Scientist: The target is 50S ribosomal protein L7ae from a Clostridiales bacterium: MSRNEKIAAYLGFSVKSRKIVYGYESVIATGKRLYLVLCDNELAENSFKKVMRYAEIKQIPVRKMASLSDYFGGKAIKCVGLAEENLASAVVKELNKQSEVGTDE

The starting nanobody, numbered sequentially along its chain, is: EVQLVESGGGLVQAGGSLRLSCAASGFTFSNYNMYWYRQAPGKEREWVAAILSDGMTFYADSVKGRFTISRDNSKNTVYLQMNSLKPEDTAVYYCNVFNLYPGGRTEDYWGQGTQVTVSS

Predicted starting complex, target first:
């Protein structure tokens, strides 16, 4: 099972279990405990800065990834918060493998 | 054709146990996350447990420590072991398979459900 397929499975669980917060405004405003914030590489810089400030205050890791918004129908969802600790750890682990394997091209 | 058939429901007294099964066909079972949901009368359907294709398991807070999800890929079957049952566990329990794909496409299939009734 490829790294991208594993990340898709983890996101699918977050969707089905409602352990996900959609959009940077909702992420910053949520009362839910978040364990990871994922941002699309194409998230606007001012929005990303707001997410980073929120995450620093809450001590929540932030990761960028390519094409995150593709999973959400191409809408303006370029940031999500993951509300399950073990799932968030699994996503980070898979994203670290992507960095260690090197870049596509 | 995707088919999900739940079984193992019934009437049980509080504190008792039941084991639900879901037999799956029409897809490559080992590649898919499998889910249990439940729906009590007058309530929305709620997620109960998940077992991912890689074997990771997750539980709703209301069932943690009492329910165990498992799968047998050789039998295309997912199970829900329900212990220490409470009257609030009374519901129709549904097996579900779901995939999320790039482009926003989803596959989302449901069984017909099996009734679990927990008497006080």
């Amino acid at each position: 099972m490829s790294r991208n397929e594993k990340i898709a499975a983890y996101l699918g669980f977050s969707v089905k279990s409602r352990k996900i917060v959609y959009g940077y405004e909702s992420v910053i405003a949520t009362g839910k405990r978040l364990y990871l914030v994922l941002c699309d590489n194409e998230l606007a810089e001012n929005s990303f800065k707001k997410v980073m400030r929120y995450a620093e205050i809450k001590q929540i890791p932030v990761r960028k990834m390519a094409s995150l918004s593709d999973y959400f129908g191409g809408k303006a969802i370029k940031c999500v918060g993951l509300a399950e600790e073990n799932l968030a750890s699994a996503v980070v682990k898979e994203l670290n493998k992507q960095s260690e394997v090197g870049t596509d091209e | 054709e995707v088919q999900l058939v739940e079984s193992g429901g019934g009437l049980v007294q509080a504190g008792g146990s039941l084991r639900l099964s879901c037999a799956a066909s029409g897809f490559t079972f080992s590649n898919y996350n499998m889910y249990w949901y439940r729906q009590a009368p007058g309530k929305e359907r709620e997620w109960v447990a998940a077992i991912l294709s890689d074997g990771m398991t997750f539980y709703a807070d209301s069932v943690k420590g009492r329910f165990t999800i498992s799968r047998d890929n050789s039998k295309n079957t997912v199970y829900l072991q329900m212990n220490s049952l409470k009257p609030e566990d009374t519901a129709v329990y549904y097996c579900n398979v779901f995939n999320l794909y790039p482009g926003g496409r989803t596959e989302d299939y449901w069984g017909q459900g099996t009734q679990v009734t927990v008497s006080s």

Colleague: Every structure and binding outcome here comes from prediction rather than measurement.

Scientist: What does F58W do in the binder's CDR2?

Colleague: It is predicted to boost binding, and this mutant becomes the working design. Both rings lie against target F13, E84, N86 and L87, so the larger indole may simply cover that patch more fully. Nearby contacts shift, and binder N33 loses its hydrogen bond to the backbone of target A9.

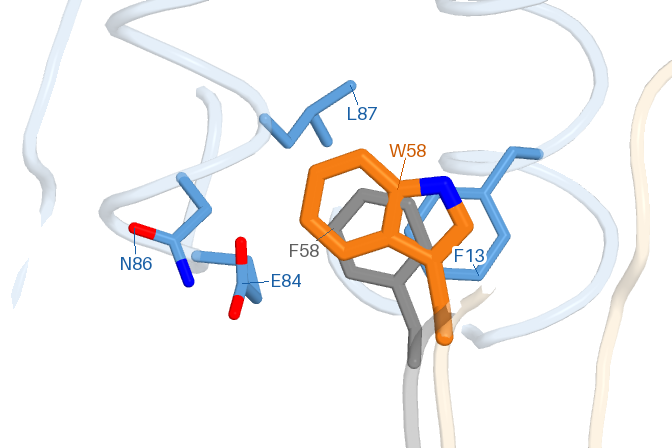
F58W beside target F13, E84, N86 and L87, with the old side chain gray, the new one orange and target residues blue. Only one of the repeated predictions is pictured each time, with dashes for its possible hydrogen bonds; the description keeps to bonds found in a majority of the models.

Scientist: And D54P, in the same loop?

Colleague: Predicted affinity falls sharply. Binder D54 hydrogen-bonds to target Y10. Proline rests against target M1, A9 and Y10 but cannot replace that bond, and its ring may also constrain the loop.

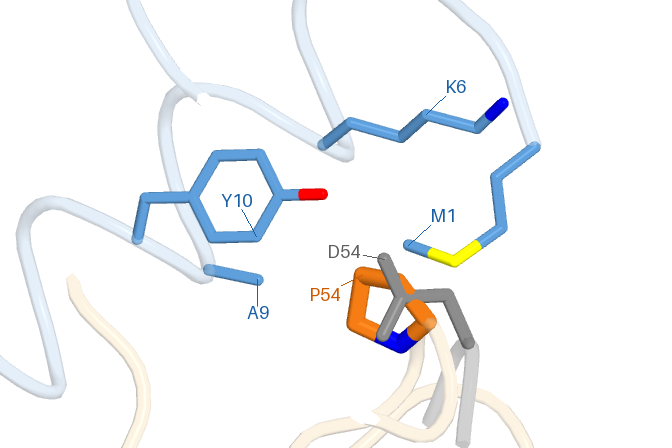
D54P with target M1, A9 and Y10.

Scientist: What about W58V?

Colleague: That mutant is predicted to bind far worse. Valine keeps contact with target F13 but loses E84, N86 and L87, probably because it is too short to span the patch.

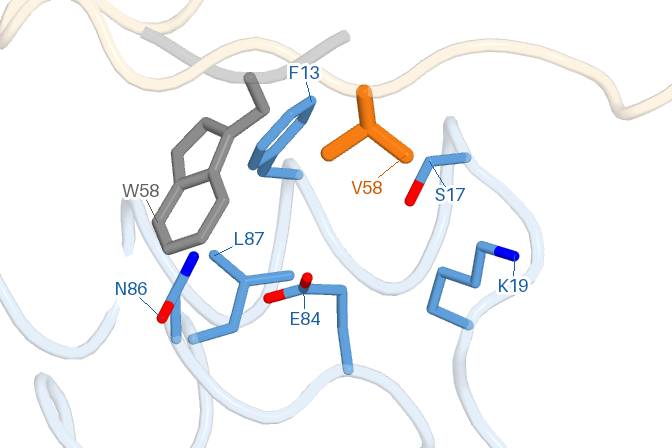
W58V with target F13, E84, N86 and L87.

Scientist: How does N33Q fare in CDR1?

Colleague: Predicted affinity rises, so it joins F58W in the working design. Asparagine only grazes target A9, whereas the longer glutamine settles against it. CDR3 also shifts: binder L100 gains target A8, and binder P102 trades target Y71 for N4 and E5, while the loop's backbone bonds to target D70 disappear. Either change could account for the gain.

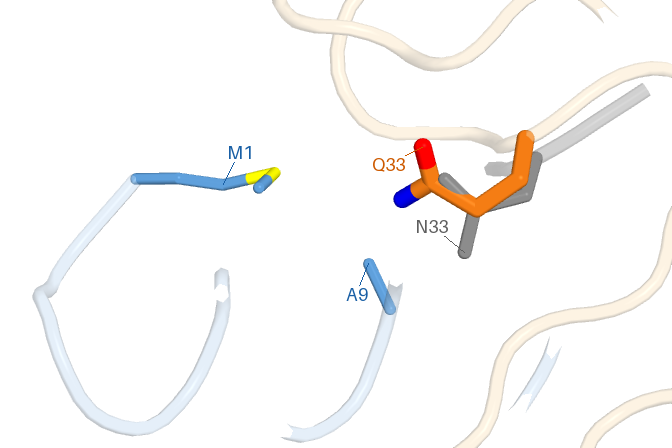
N33Q near target M1 and A9.

Scientist: What happens with D54G?

Colleague: It is predicted to diminish binding. Glycine has no side chain to bond with target Y10, and CDR3 slips back from target N4, E5 and A8 toward D70 and Y71. Together with the proline result, this suggests that the bond to Y10 matters.

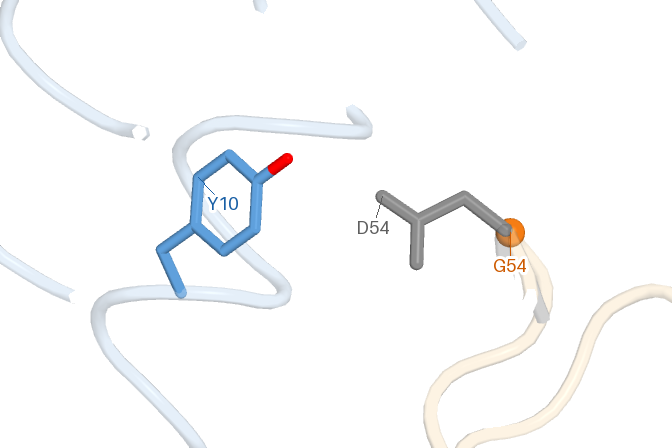
D54G opposite target Y10.

Scientist: And Y35I, in CDR1?

Colleague: It is predicted to be very harmful. Isoleucine still touches target F13 and K16, but lacks the hydroxyl that lets tyrosine bond to the F13 backbone. Binder W58 also loses its hold on target E84. Nonpolar contact alone seems insufficient here.

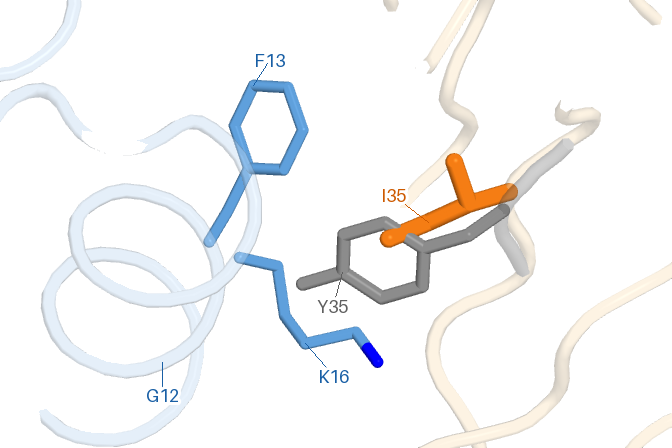
Y35I with target G12, F13 and K16.

Scientist: What does F98E+Y101S do in CDR3?

Colleague: Predicted affinity falls steeply. Binder F98 normally lies against target G12 and K16, while binder Y101 just brushes target A8 and Y71. The mutant cannot be placed reliably, so its contacts are unknown. Replacing a nonpolar ring with a charge may be costly, but the two mutations' effects cannot be separated.

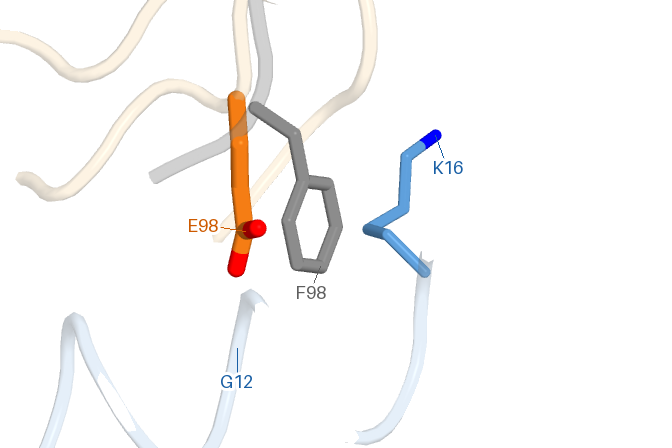
F98E near target G12 and K16, with the mutant overlaid on the working design's pose.

Scientist: And P102L+G103Y, further along?

Colleague: The pair is predicted to bind much worse. Binder P102 contacts target N4, E5 and A8, whereas leucine meets Y71 instead. The new tyrosine makes a backbone bond to target D70, which glycine only skimmed, and binder W58 loses contact with target E84. Leaving the target's N-terminal helix may be the cost, though neither mutation can be singled out.

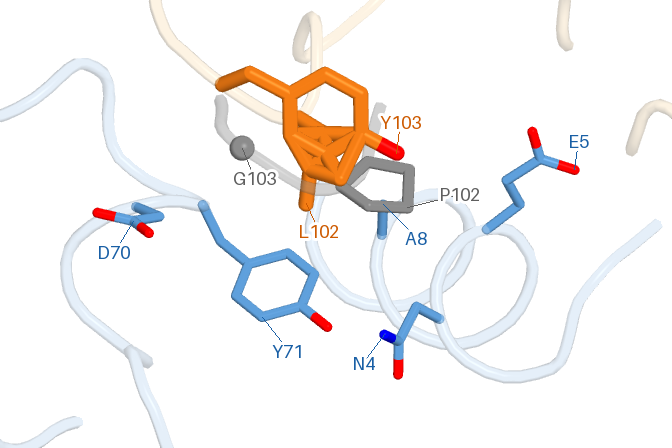
P102L+G103Y with target N4, E5, A8, D70 and Y71.

Scientist: What about N99H+G103S?

Colleague: This pair is predicted to be helpful, and both mutations enter the working design. Binder position 99 has no stable target contact before or after, and 103 remains marginal. However, binder P102 adds target Y71 and binder G104 regains its backbone bond to target D70, with the helix contacts intact. The benefit may come through loop shape, from either mutation or both.

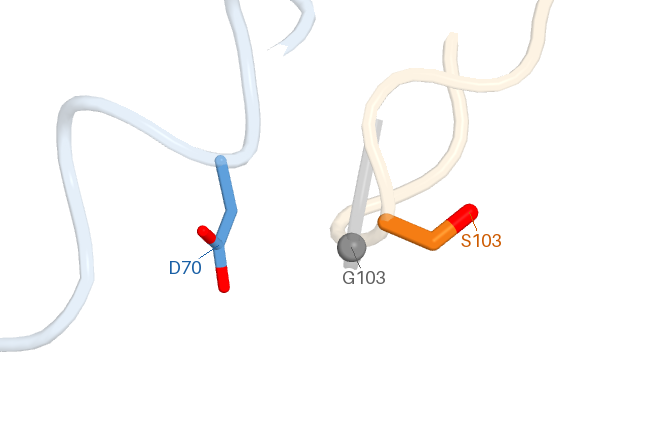
G103S near target D70.

Scientist: How does G104S fare?

Colleague: It is predicted to bind worse. Serine keeps the backbone bond to target D70 and adds hydrogen bonds to the backbones of D70, Y71 and G73. But binder L100 loses target A8, and binder P102 loses target N4 and E5. The added bonds apparently do not compensate.

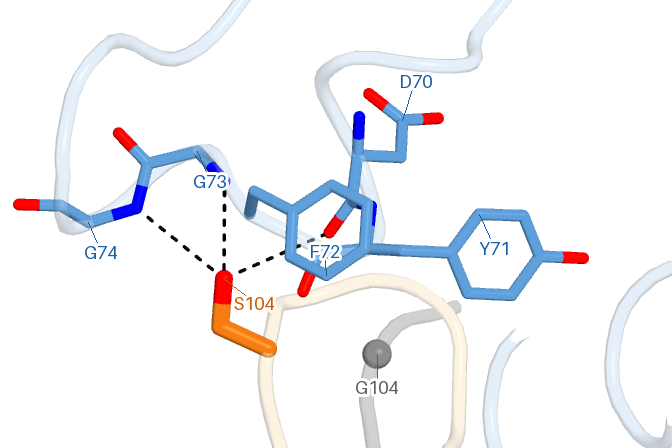
G104S with target D70, Y71 and G73.

Scientist: And G104D?

Colleague: Predicted affinity falls a long way. Aspartate retains the backbone bond to target D70 and touches G73, but the same helix contacts vanish. Placing a negative charge near D70 might add a further penalty.

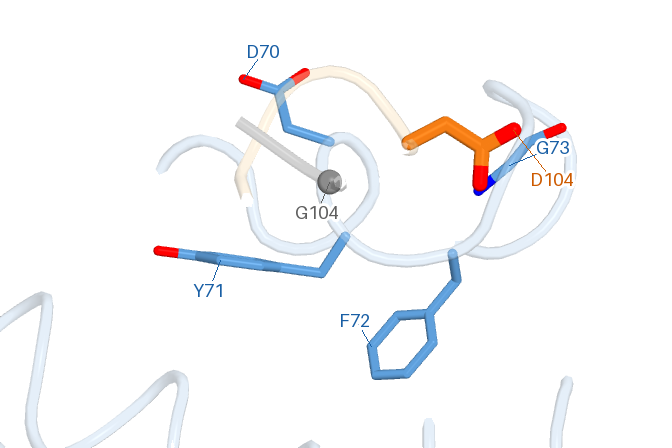
G104D with target D70, Y71 and G73.

Scientist: Back in CDR2, what does W58L do?

Colleague: It is predicted to diminish binding greatly. In the working design, tryptophan covers target Y10, F13, E84, N86 and L87 and hydrogen-bonds to E84. Leucine loses Y10, N86 and that bond, and binder Y35 loses its bond to target F13. As with valine, a smaller aliphatic group seems a poor substitute for the broad ring.

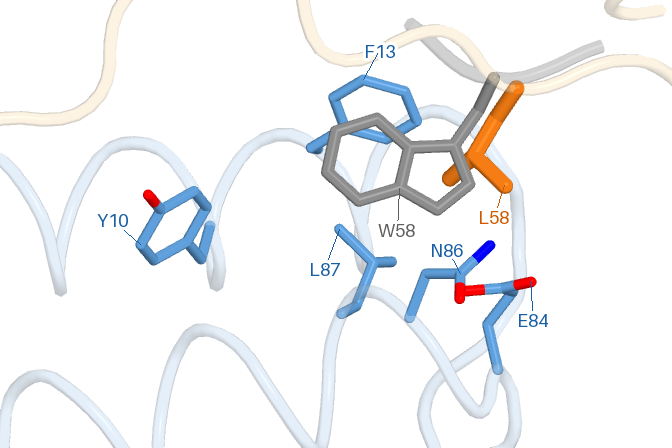
W58L with target Y10, F13, E84, N86 and L87.

Scientist: What about F98I?

Colleague: This mutant is predicted to bind far worse. It has no dependable modelled placement, so there are no new contacts to compare. Branched isoleucine may fail to reproduce the flat face that phenylalanine offers target G12 and K16.

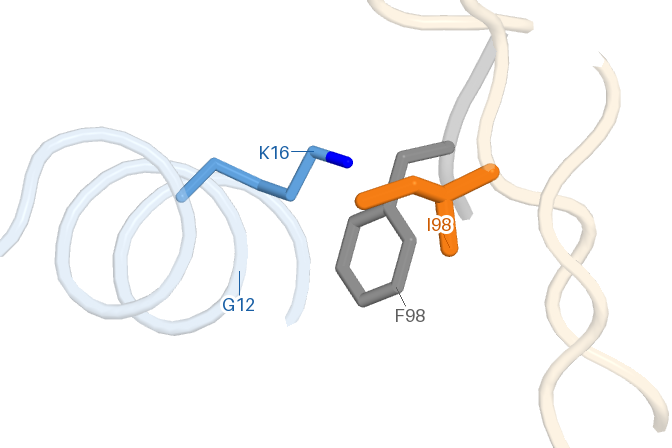
F98I near target G12 and K16, with the mutant overlaid on the working design's pose.

Scientist: And S53A, in CDR2?

Colleague: It is predicted to be harmless but brings no clear gain, so serine stays. Either residue makes only glancing contact with target M1, suggesting that the hydroxyl contributes little.

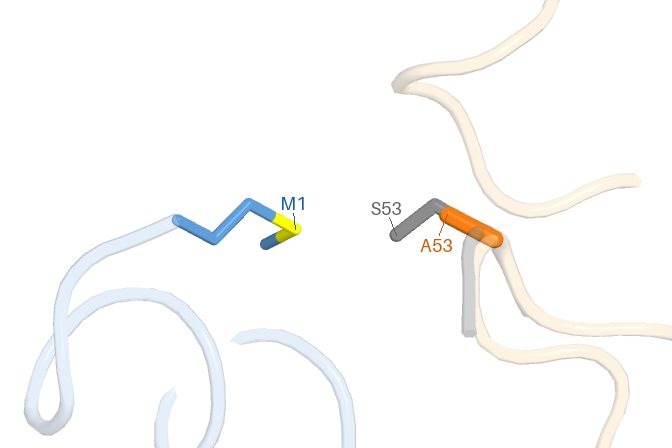
S53A near target M1.

Scientist: What happens with S103K?

Colleague: Predicted affinity falls. Serine hardly meets target D70, whereas lysine hydrogen-bonds to it through its own backbone. Yet binder L100 and P102 again give up contacts with target A8, N4 and E5, which seems an unfavorable exchange.

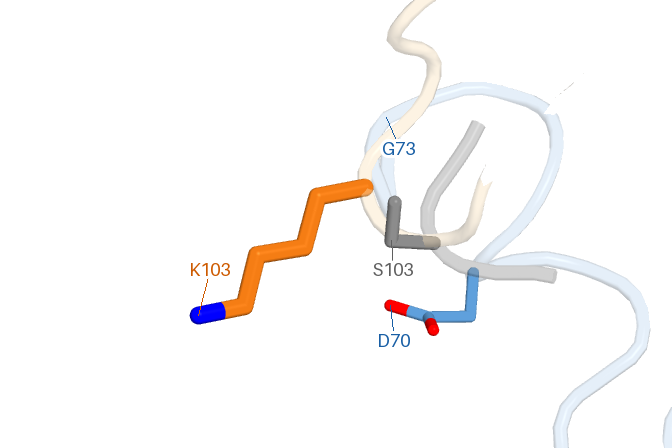
S103K near target D70 and G73, with the previous binder overlaid on the new pose.

Scientist: How about G104A?

Colleague: It is predicted to be harmful. The backbone bond to target D70 persists and binder P102 gains one to target Y71, but those same helix contacts go. Since serine, aspartate and alanine all share this loss, glycine may permit a backbone shape that reaches both surfaces.

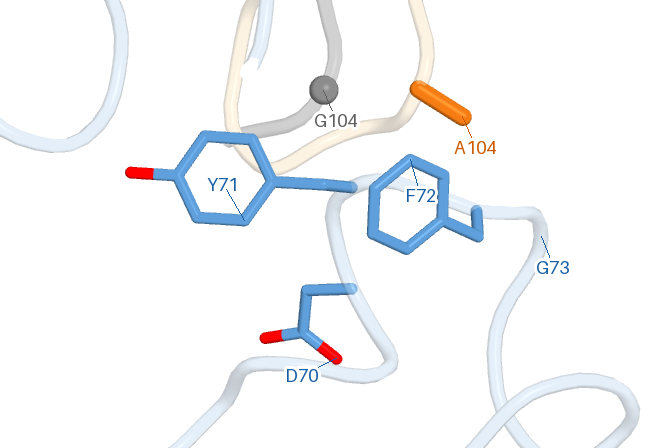
G104A with target D70, Y71 and G73.

Scientist: What does Y35R+S53F do?

Colleague: The pair is predicted to diminish binding. Arginine keeps target K16 and bonds to S17, but loses tyrosine's contact and backbone bond with F13. Phenylalanine spreads over target M1, K6, A9 and Y10, where serine scarcely reached M1. Among other shifts, binder Y37 loses target K16 and binder Q33 moves from target A9 to F13. The losses may outweigh the gains, but neither mutation is isolated.

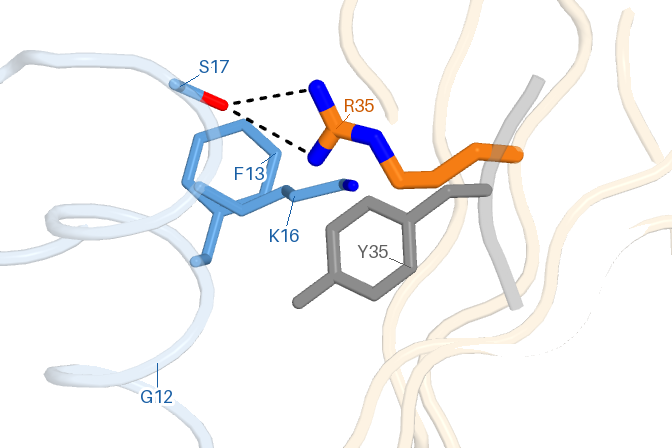
Y35R with target G12, F13, K16 and S17.

Scientist: And F98Y?

Colleague: Predicted affinity is about unchanged, and the working design keeps phenylalanine. Both rings lie against target G12 and K16. Set beside isoleucine, this suggests that the aromatic face matters and the added hydroxyl is tolerated.

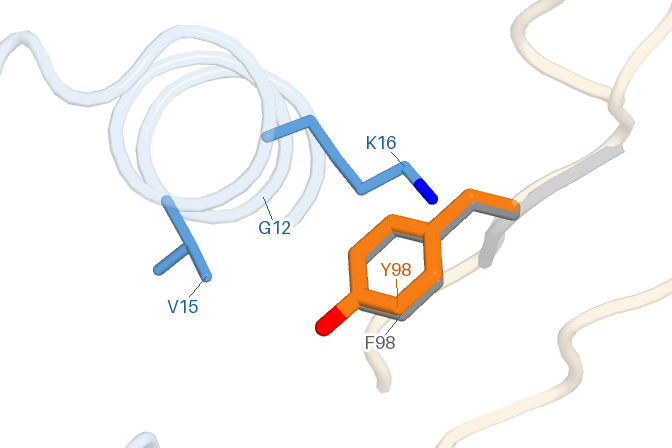
F98Y with target G12, V15 and K16.

Scientist: Which design comes out best overall?

Colleague: The one carrying N33Q+F58W+N99H+G103S, which is predicted to bind far better than the start and has a confidently modelled interface: EVQLVESGGGLVQAGGSLRLSCAASGFTFSNYQMYWYRQAPGKEREWVAAILSDGMTWYADSVKGRFTISRDNSKNTVYLQMNSLKPEDTAVYYCNVFHLYPSGRTEDYWGQGTQVTVSS

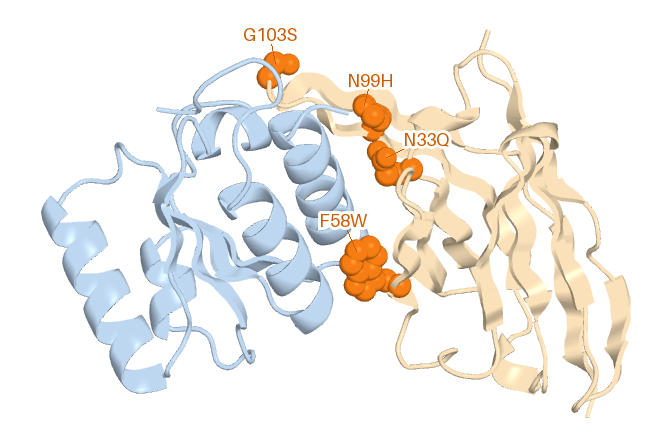
The final complex, with the target pale blue, the binder pale orange and the side chains of N33Q+F58W+N99H+G103S as orange spheres.

Scientist: So what does this target want from a binder?

Colleague: The predictions favor aromatic side chains around the target helix bearing Y10, G12, F13 and K16. In the binder, that means tryptophan at 58, tyrosine at 35 for its bond to the target backbone, and phenylalanine or tyrosine at 98. They also favor binder Q33 against target A9 and binder D54 bonded to target Y10. Binder Y37, N96 and D108 hold target K16 through hydrogen bonds and a salt bridge, though no mutant tests them directly.

In CDR3, the predictions favor a loop that reaches target N4, E5 and A8 as well as D70 and Y71, as it does with binder H99, L100, P102, S103 and G104. They disfavor swapping the key rings for smaller aliphatic groups, removing the hydrogen-bonding side chain at 54, or adding a side chain at 104. Extra hydrogen bonds around target D70 are not predicted to help when they come at the expense of the helix contacts.